The target is an archaeal core-binding (CB) domain-containing protein.

Target sequence: MAEEERKPFVEKCEAILDEFYDYLVDEKSLSERTANSHYQVIHIFNEFLARQTDVGDYSEVTKGIANTYFKQWYRRKVWGGPNIDRISITLKKFFLFLKEKKGIHNKKVLEE

Starting nanobody, numbered sequentially along the chain: EVQLVESGGGLVQAGGSLRLSCVASGITDGMRSMAWYRQPPGNERDWVATIRPSKTLYADSVKGRFTVSRDNAKNTLYLQMNSLEPEDTATYYCWDLEEIIWGQGTLVTVSS

Backbone model:
Amino acid sequence: MAEEERKPFVEKCEAILDEFYDYLVDEKSLSERTANSHYQVIHIFNEFLARQTDVGDYSEVTKGIANTYFKQWYRRKVWGGPNIDRISITLKKFFLFLKEKKGIHNKKVLEE
Amino acid sequence: EVQLVESGGGLVQAGGSLRLSCVASGITDGMRSMAWYRQPPGNERDWVATIRPSKTLYADSVKGRFTVSRDNAKNTLYLQMNSLEPEDTATYYCWDLEEIIWGQGTLVTVSS
Repeated sequence: MAEEERKPFVEKCEAILDEFYDYLVDEKSLSERTANSHYQVIHIFNEFLARQTDVGDYSEVTKGIANTYFKQWYRRKVWGGPNIDRISITLKKFFLFLKEKKGIHNKKVLEE
Repeated sequence: EVQLVESGGGLVQAGGSLRLSCVASGITDGMRSMAWYRQPPGNERDWVATIRPSKTLYADSVKGRFTVSRDNAKNTLYLQMNSLEPEDTATYYCWDLEEIIWGQGTLVTVSS
């Protein structure tokens, strides 16, 4: 049995991810297929944050973590998953959702 | 540490049914996010269904014909496939989204 207890951040991330899926379908009118693709990328992103970083809140995510380290890790570790070209699109949608619906701000990840 | 083994594939005539199984070993809790994907011959993997504790999602092409279920006591994910069509021919994979691992796949061939 793993000794690891779920962190408050991990539990919060699971709930936020469910809300993000519903937001994409209900408010943004995306198909369930497209919303699931975004959902799966963020699920994988949350596992990356939990396993490969010390991040404890989405506001702490740097552009290096989101755009460089996550993409490099994803390319090595995720075989057959969602297309890597969609990662940037998904992360932008997710961080806009965090800002608009959860009051969680991270300008650095949203900037060009 | 976590391993996934798919089974139940085979040759079936159009209109028929198959039930696929995915047995997970090394799992300590059965409330996991898991998915089914399929890879038609010569094509990319395509999403089929995702099961979460709170909801189950299906690709439009399989809604009403395929059903995902699980038996937490056996750590087993199922895919019930009804009204099979030749276009359902593929190697079917289960994916554990939390450990980011795939099974070895099981081949389903639907003949006309």

All structures and binding outcomes here are computational predictions, and none has been measured.

## Variant 1

True or false: R52N/I100D costs the binder some predicted binding.

Result: True, and the starting design stays. Originally, CDR2's R52 forms a salt bridge with target D18 and hydrogen-bonds to Y39, while CDR3's I100 rests against target I44, W73 and V78. The variant has no reliable pose. Aspartate probably suits that hydrophobic patch poorly, but the two effects cannot be separated.

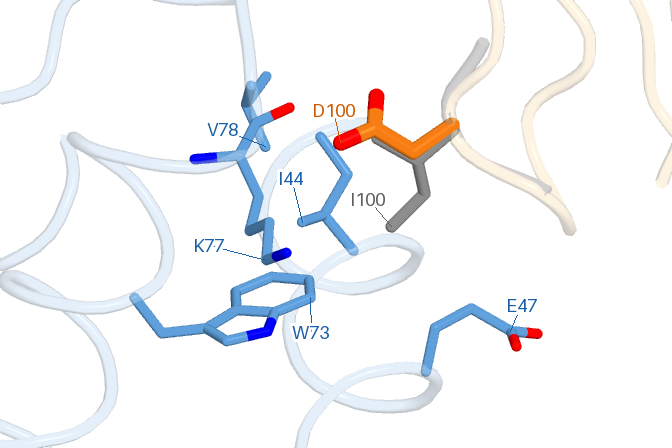
I100D, laid onto the earlier pose, near target I44, W73 and V78, with the old side chain gray, the new one orange and target residues blue. The close-ups each come from a single predicted structure, whose polar contacts are dashed; the discussion ignores those that don't recur across predictions.

## Variant 2

Is it correct that L57H outperforms the best design so far in predicted binding?

Result: Correct, by a wide margin, and it is carried forward. In CDR2, leucine only packs against target Y21. Histidine keeps that contact and hydrogen-bonds to target Y21 and E32, suggesting that a polar ring suits this site.

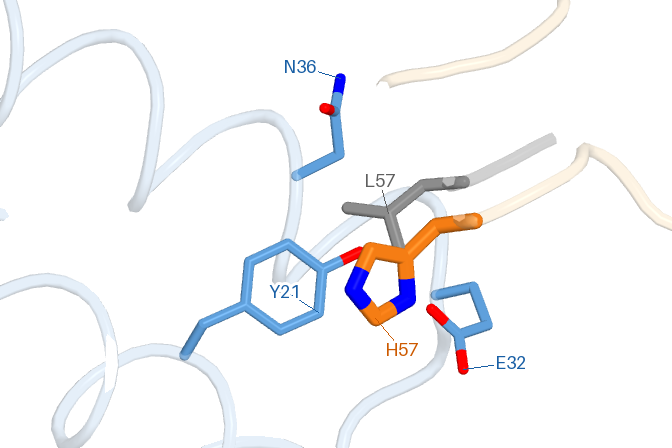
L57H with target Y21, E32 and N36.

## Variant 3

Will S54V let the binder engage the target more strongly?

Result: No, predicted binding is weaker, so S54 stays. Serine and valine at this CDR2 position both just graze target D18, leaving the loss unexplained by contacts.

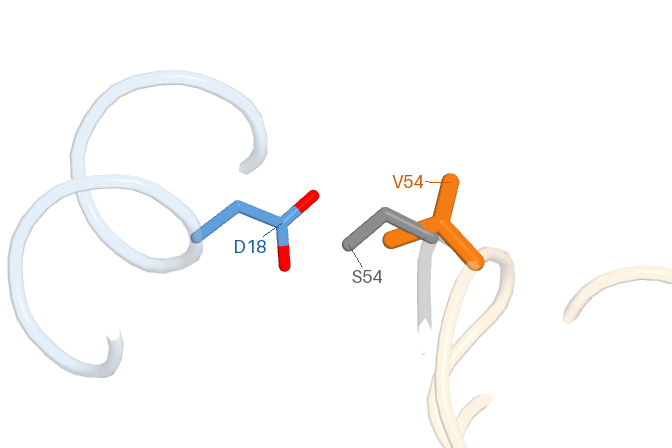
S54V beside target D18.

## Variant 4

Does S33Y/E98N disrupt association with the target?

Result: No, predicted association improves, and both mutations are kept. In CDR1, tyrosine trades serine's hydrogen bond to target Y39 for packing against E14 and H43. In CDR3, E98 lies near the like charges of target E14 and E47, whereas neutral asparagine hydrogen-bonds to H43 and plausibly relieves repulsion. Binder R32 also gains a salt bridge with target E14. Either mutation could be responsible.

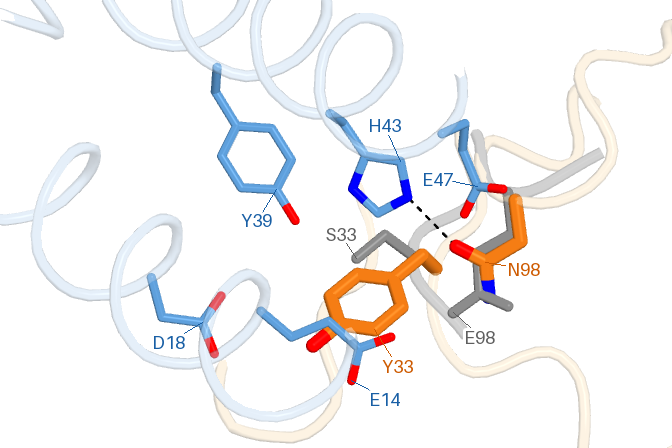
S33Y/E98N with target E14, Y39, H43 and E47.

## Variant 5

Would L97S be preferred over the best design so far?

Result: No, it is predicted to bind far worse and is dropped. CDR3's L97 lies against target Q40 and H43. With small, polar serine, no dependable pose emerges, suggesting that leucine helps seat the loop.

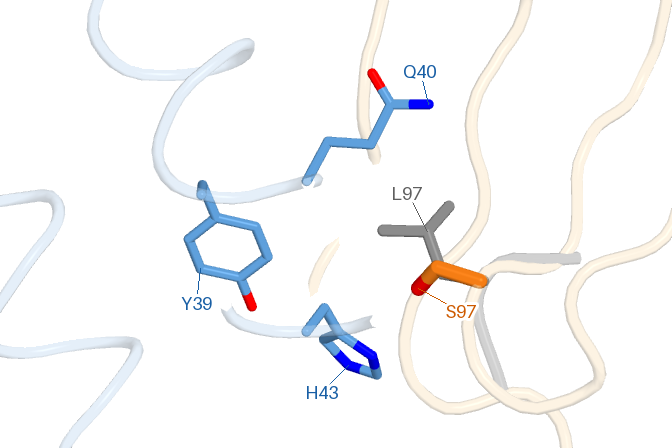
L97S with target Y39, Q40 and H43.

## Variant 6

True or false: K55R/I100L costs the binder some predicted binding.

Result: False; the gain is large, and both mutations are kept. CDR2's K55 by now only brushes target D22, while arginine forms a salt bridge with it. Leucine at 100 retains target I44, W73 and K77 and exchanges E47 for hydrophobic V78. Both changes look chemically apt, though neither is tested alone. Binder H57 loses its hydrogen bond to target E32, which pairs with binder K63 instead.

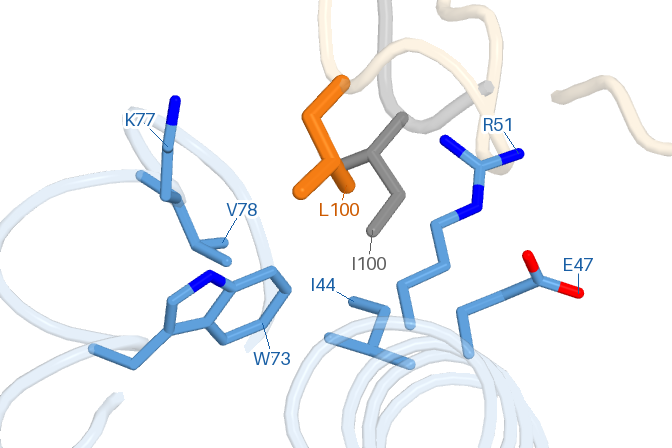
I100L with target I44, E47, W73, K77 and V78.

## Variant 7

Is it correct that D29I/E99N outperforms the best design so far?

Result: Incorrect; predicted binding falls sharply, and the pair is discarded. Neither CDR1's D29 nor CDR3's E99 has a steady target contact beforehand. Afterward, I29 still has none and N99 skims target R51. Binder R32 and N98 lose their bonds to target E14 and H43, respectively, so the effect may be indirect.

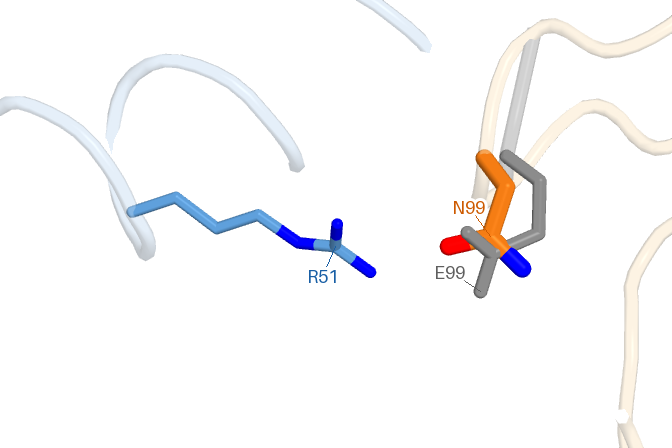
E99N beside target R51.

## Variant 8

Will L97Q let the binder engage the target more strongly?

Result: No, much less strongly in the prediction, so L97 stays. Leucine packs against target Q40, while glutamine meets H43 instead. Binder Y37 also stops packing against Q40, and binder W95 leaves target V78. A polar side chain of similar size seems a poor substitute.

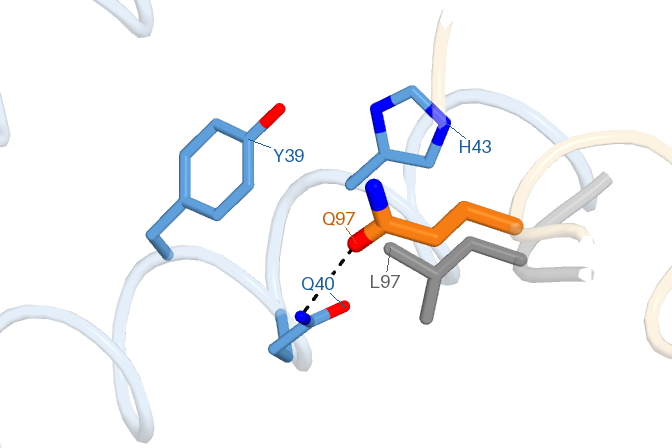
L97Q with target Y39, Q40 and H43.

## Variant 9

Does L97F disrupt association with the target?

Result: Yes, severely in the prediction, and it is dropped. Phenylalanine touches target Y39 and H43 as well as Q40, but binder T50 loses its contacts with Y39 and Q40. The ring may crowd its neighbors, so hydrophobicity alone appears insufficient.

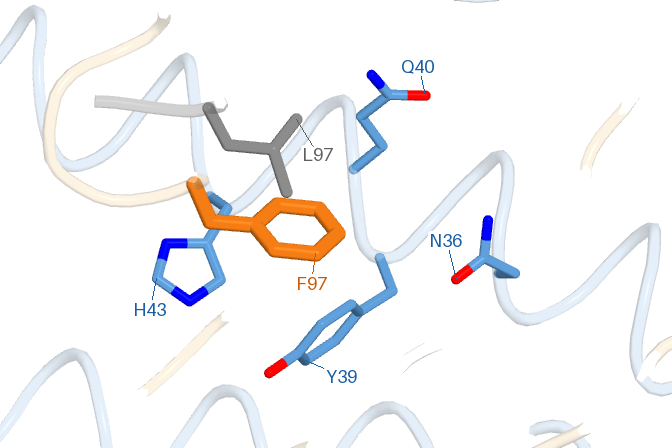
L97F with target N36, Y39, Q40 and H43.

## Variant 10

Would N98G/L100T be preferred over the best design so far?

Result: No, the best design so far is predicted to bind far better and stays. Glycine removes the side chain that hydrogen-bonds to target H43, and threonine offers less hydrophobic surface to target I44, W73, K77 and V78. No trustworthy pose is found, and either change could be the cause.

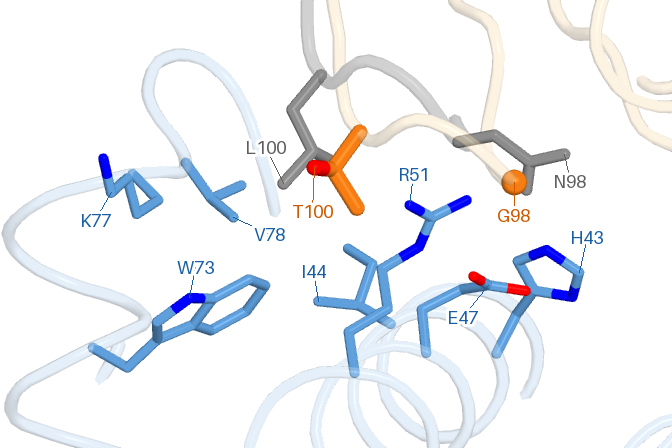
N98G/L100T with target H43, I44, W73, K77 and V78.

## Variant 11

True or false: Y33G/L97G costs the binder some predicted binding.

Result: True, and neither mutation is kept. Binder Y33 hydrogen-bonds to target E14 and packs against E14 and H43, while L97 covers Q40. The glycines make only glancing contacts, and binder Y37 also loses its hold on target Q40. New CDR2 contacts, including R55 with target D26, apparently fail to compensate.

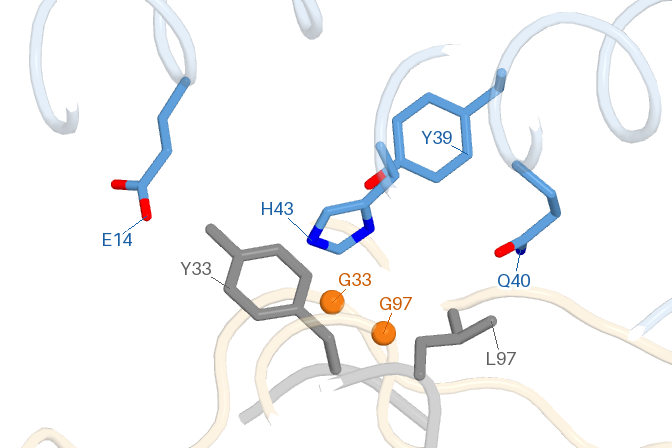
Y33G/L97G with target E14, Y39, Q40 and H43.

## Variant 12

Is it correct that T28S outperforms the best design so far?

Result: Incorrect; predicted binding is on par, and T28 stays. Neither side chain at this CDR1 position touches the target consistently, which probably explains why losing a methyl group matters little.

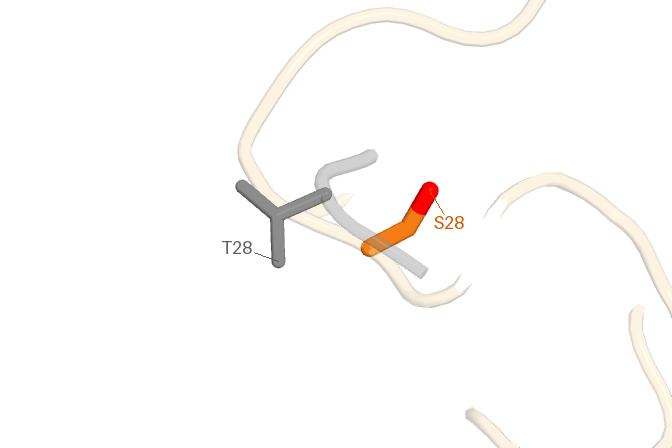
T28S, with no target residue close enough to draw.

## Variant 13

Will L100G let the binder engage the target more strongly?

Result: No, predicted binding is far weaker, so L100 stays. Leucine nestles against target I44, W73, K77 and V78, whereas glycine merely skirts K77, V78 and W79. This single change supports the need for hydrophobic bulk here.

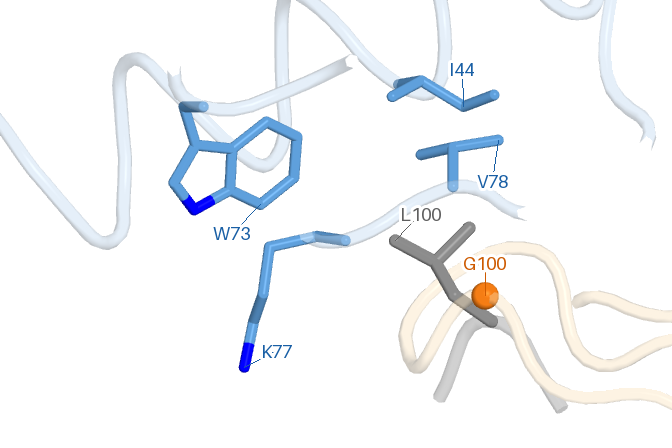
L100G with target I44, W73, K77 and V78.

## Variant 14

Does R52I/L100I disrupt association with the target?

Result: Yes, the predicted loss is large, and both are discarded. Isoleucine at 52 keeps contact with target Y39 but gives up the D18 salt bridge. At 100, it retains target W73, K77 and V78 but misses I44. Branching close to the backbone may fit less well, though neither change is isolated.

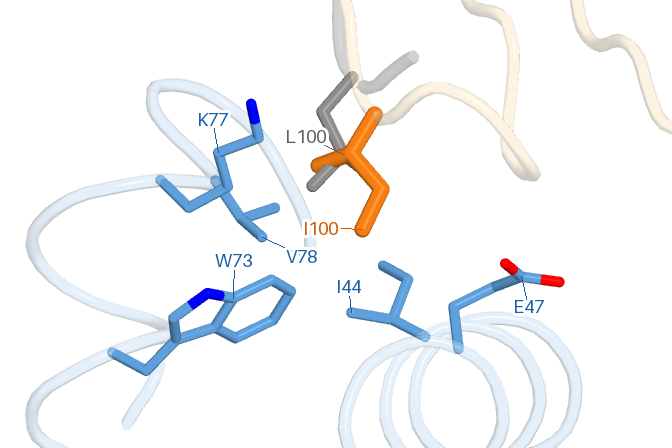
L100I with target I44, W73, K77 and V78.

## Variant 15

Would M31Y/R52G be preferred over the best design so far?

Result: Yes, it is predicted to bind better, and both are kept. CDR1 position 31 has no steady target contact before or after. Glycine at 52 surrenders the salt bridge to target D18 and hardly reaches Y39. However, binder Y33 now packs against target L17 and Y39, and binder R55 against D18. Removing arginine may make room for them, although M31Y could also contribute.

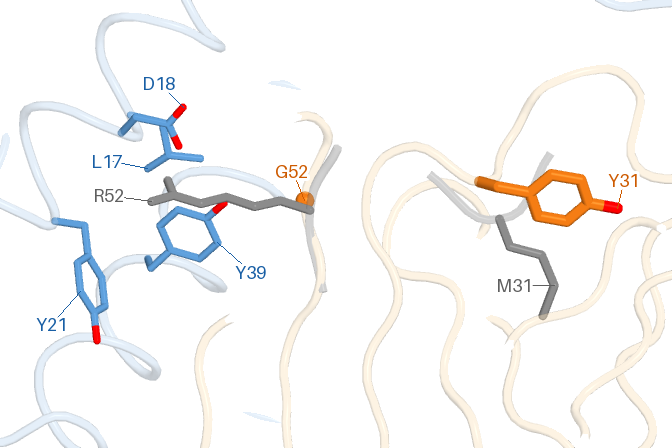
M31Y/R52G with target L17, D18, Y21 and Y39.

## Variant 16

True or false: R32W/G52L costs the binder some predicted binding.

Result: True, so the pair is dropped. Tryptophan forfeits binder R32's salt bridge with target E14 and finds no lasting partner. Leucine packs against target Y39, while binder Y33 loses target L17 and Y39. Lost charge pairing, renewed crowding or both may be responsible.

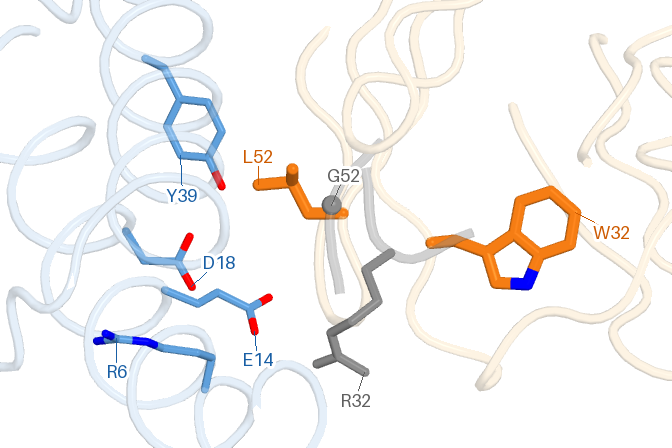
R32W/G52L with target E14, D18 and Y39.

## What the predictions favor

Variant 15 is the overall best, with a confidently modelled interface and far better predicted binding than the start. It carries M31Y/S33Y/R52G/K55R/L57H/E98N/I100L.

Final sequence: EVQLVESGGGLVQAGGSLRLSCVASGITDGYRYMAWYRQPPGNERDWVATIGPSRTHYADSVKGRFTVSRDNAKNTLYLQMNSLEPEDTATYYCWDLNELIWGQGTLVTVSS

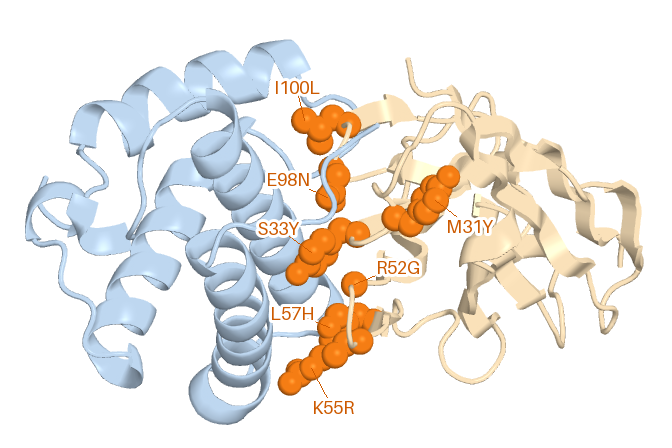
The final complex, with the target pale blue, the binder pale orange and side chains that differ from the start as orange spheres.

The predictions favor leucine at binder position 97, against target Q40, and at 100, against target I44, W73, K77 and V78. Histidine at 57, beside target Y21, gives the clearest single gain.

Support from paired mutations is less certain. It favors tyrosine at 33 against target E14, L17, Y39 and H43, arginine at 55 for target D22, neutral asparagine at 98 for target H43, and glycine at 52.

Unchanged binder residues complete the modelled interface. R32, D46, K63 and E99 form salt bridges with target E14, R33, E32 and R51, respectively. Binder Y37, W47 and T50 hydrogen-bond to target N36 or Q40, while binder W95 and W102 cover the target loop from V78 to P82.

The predictions argue against polar, tiny or aromatic replacements at binder 97, glycine at 100 and valine at 54. More tentatively, they disfavor polar residues at 100, negative charge at 98, bulk at 52 and losing arginine at 32.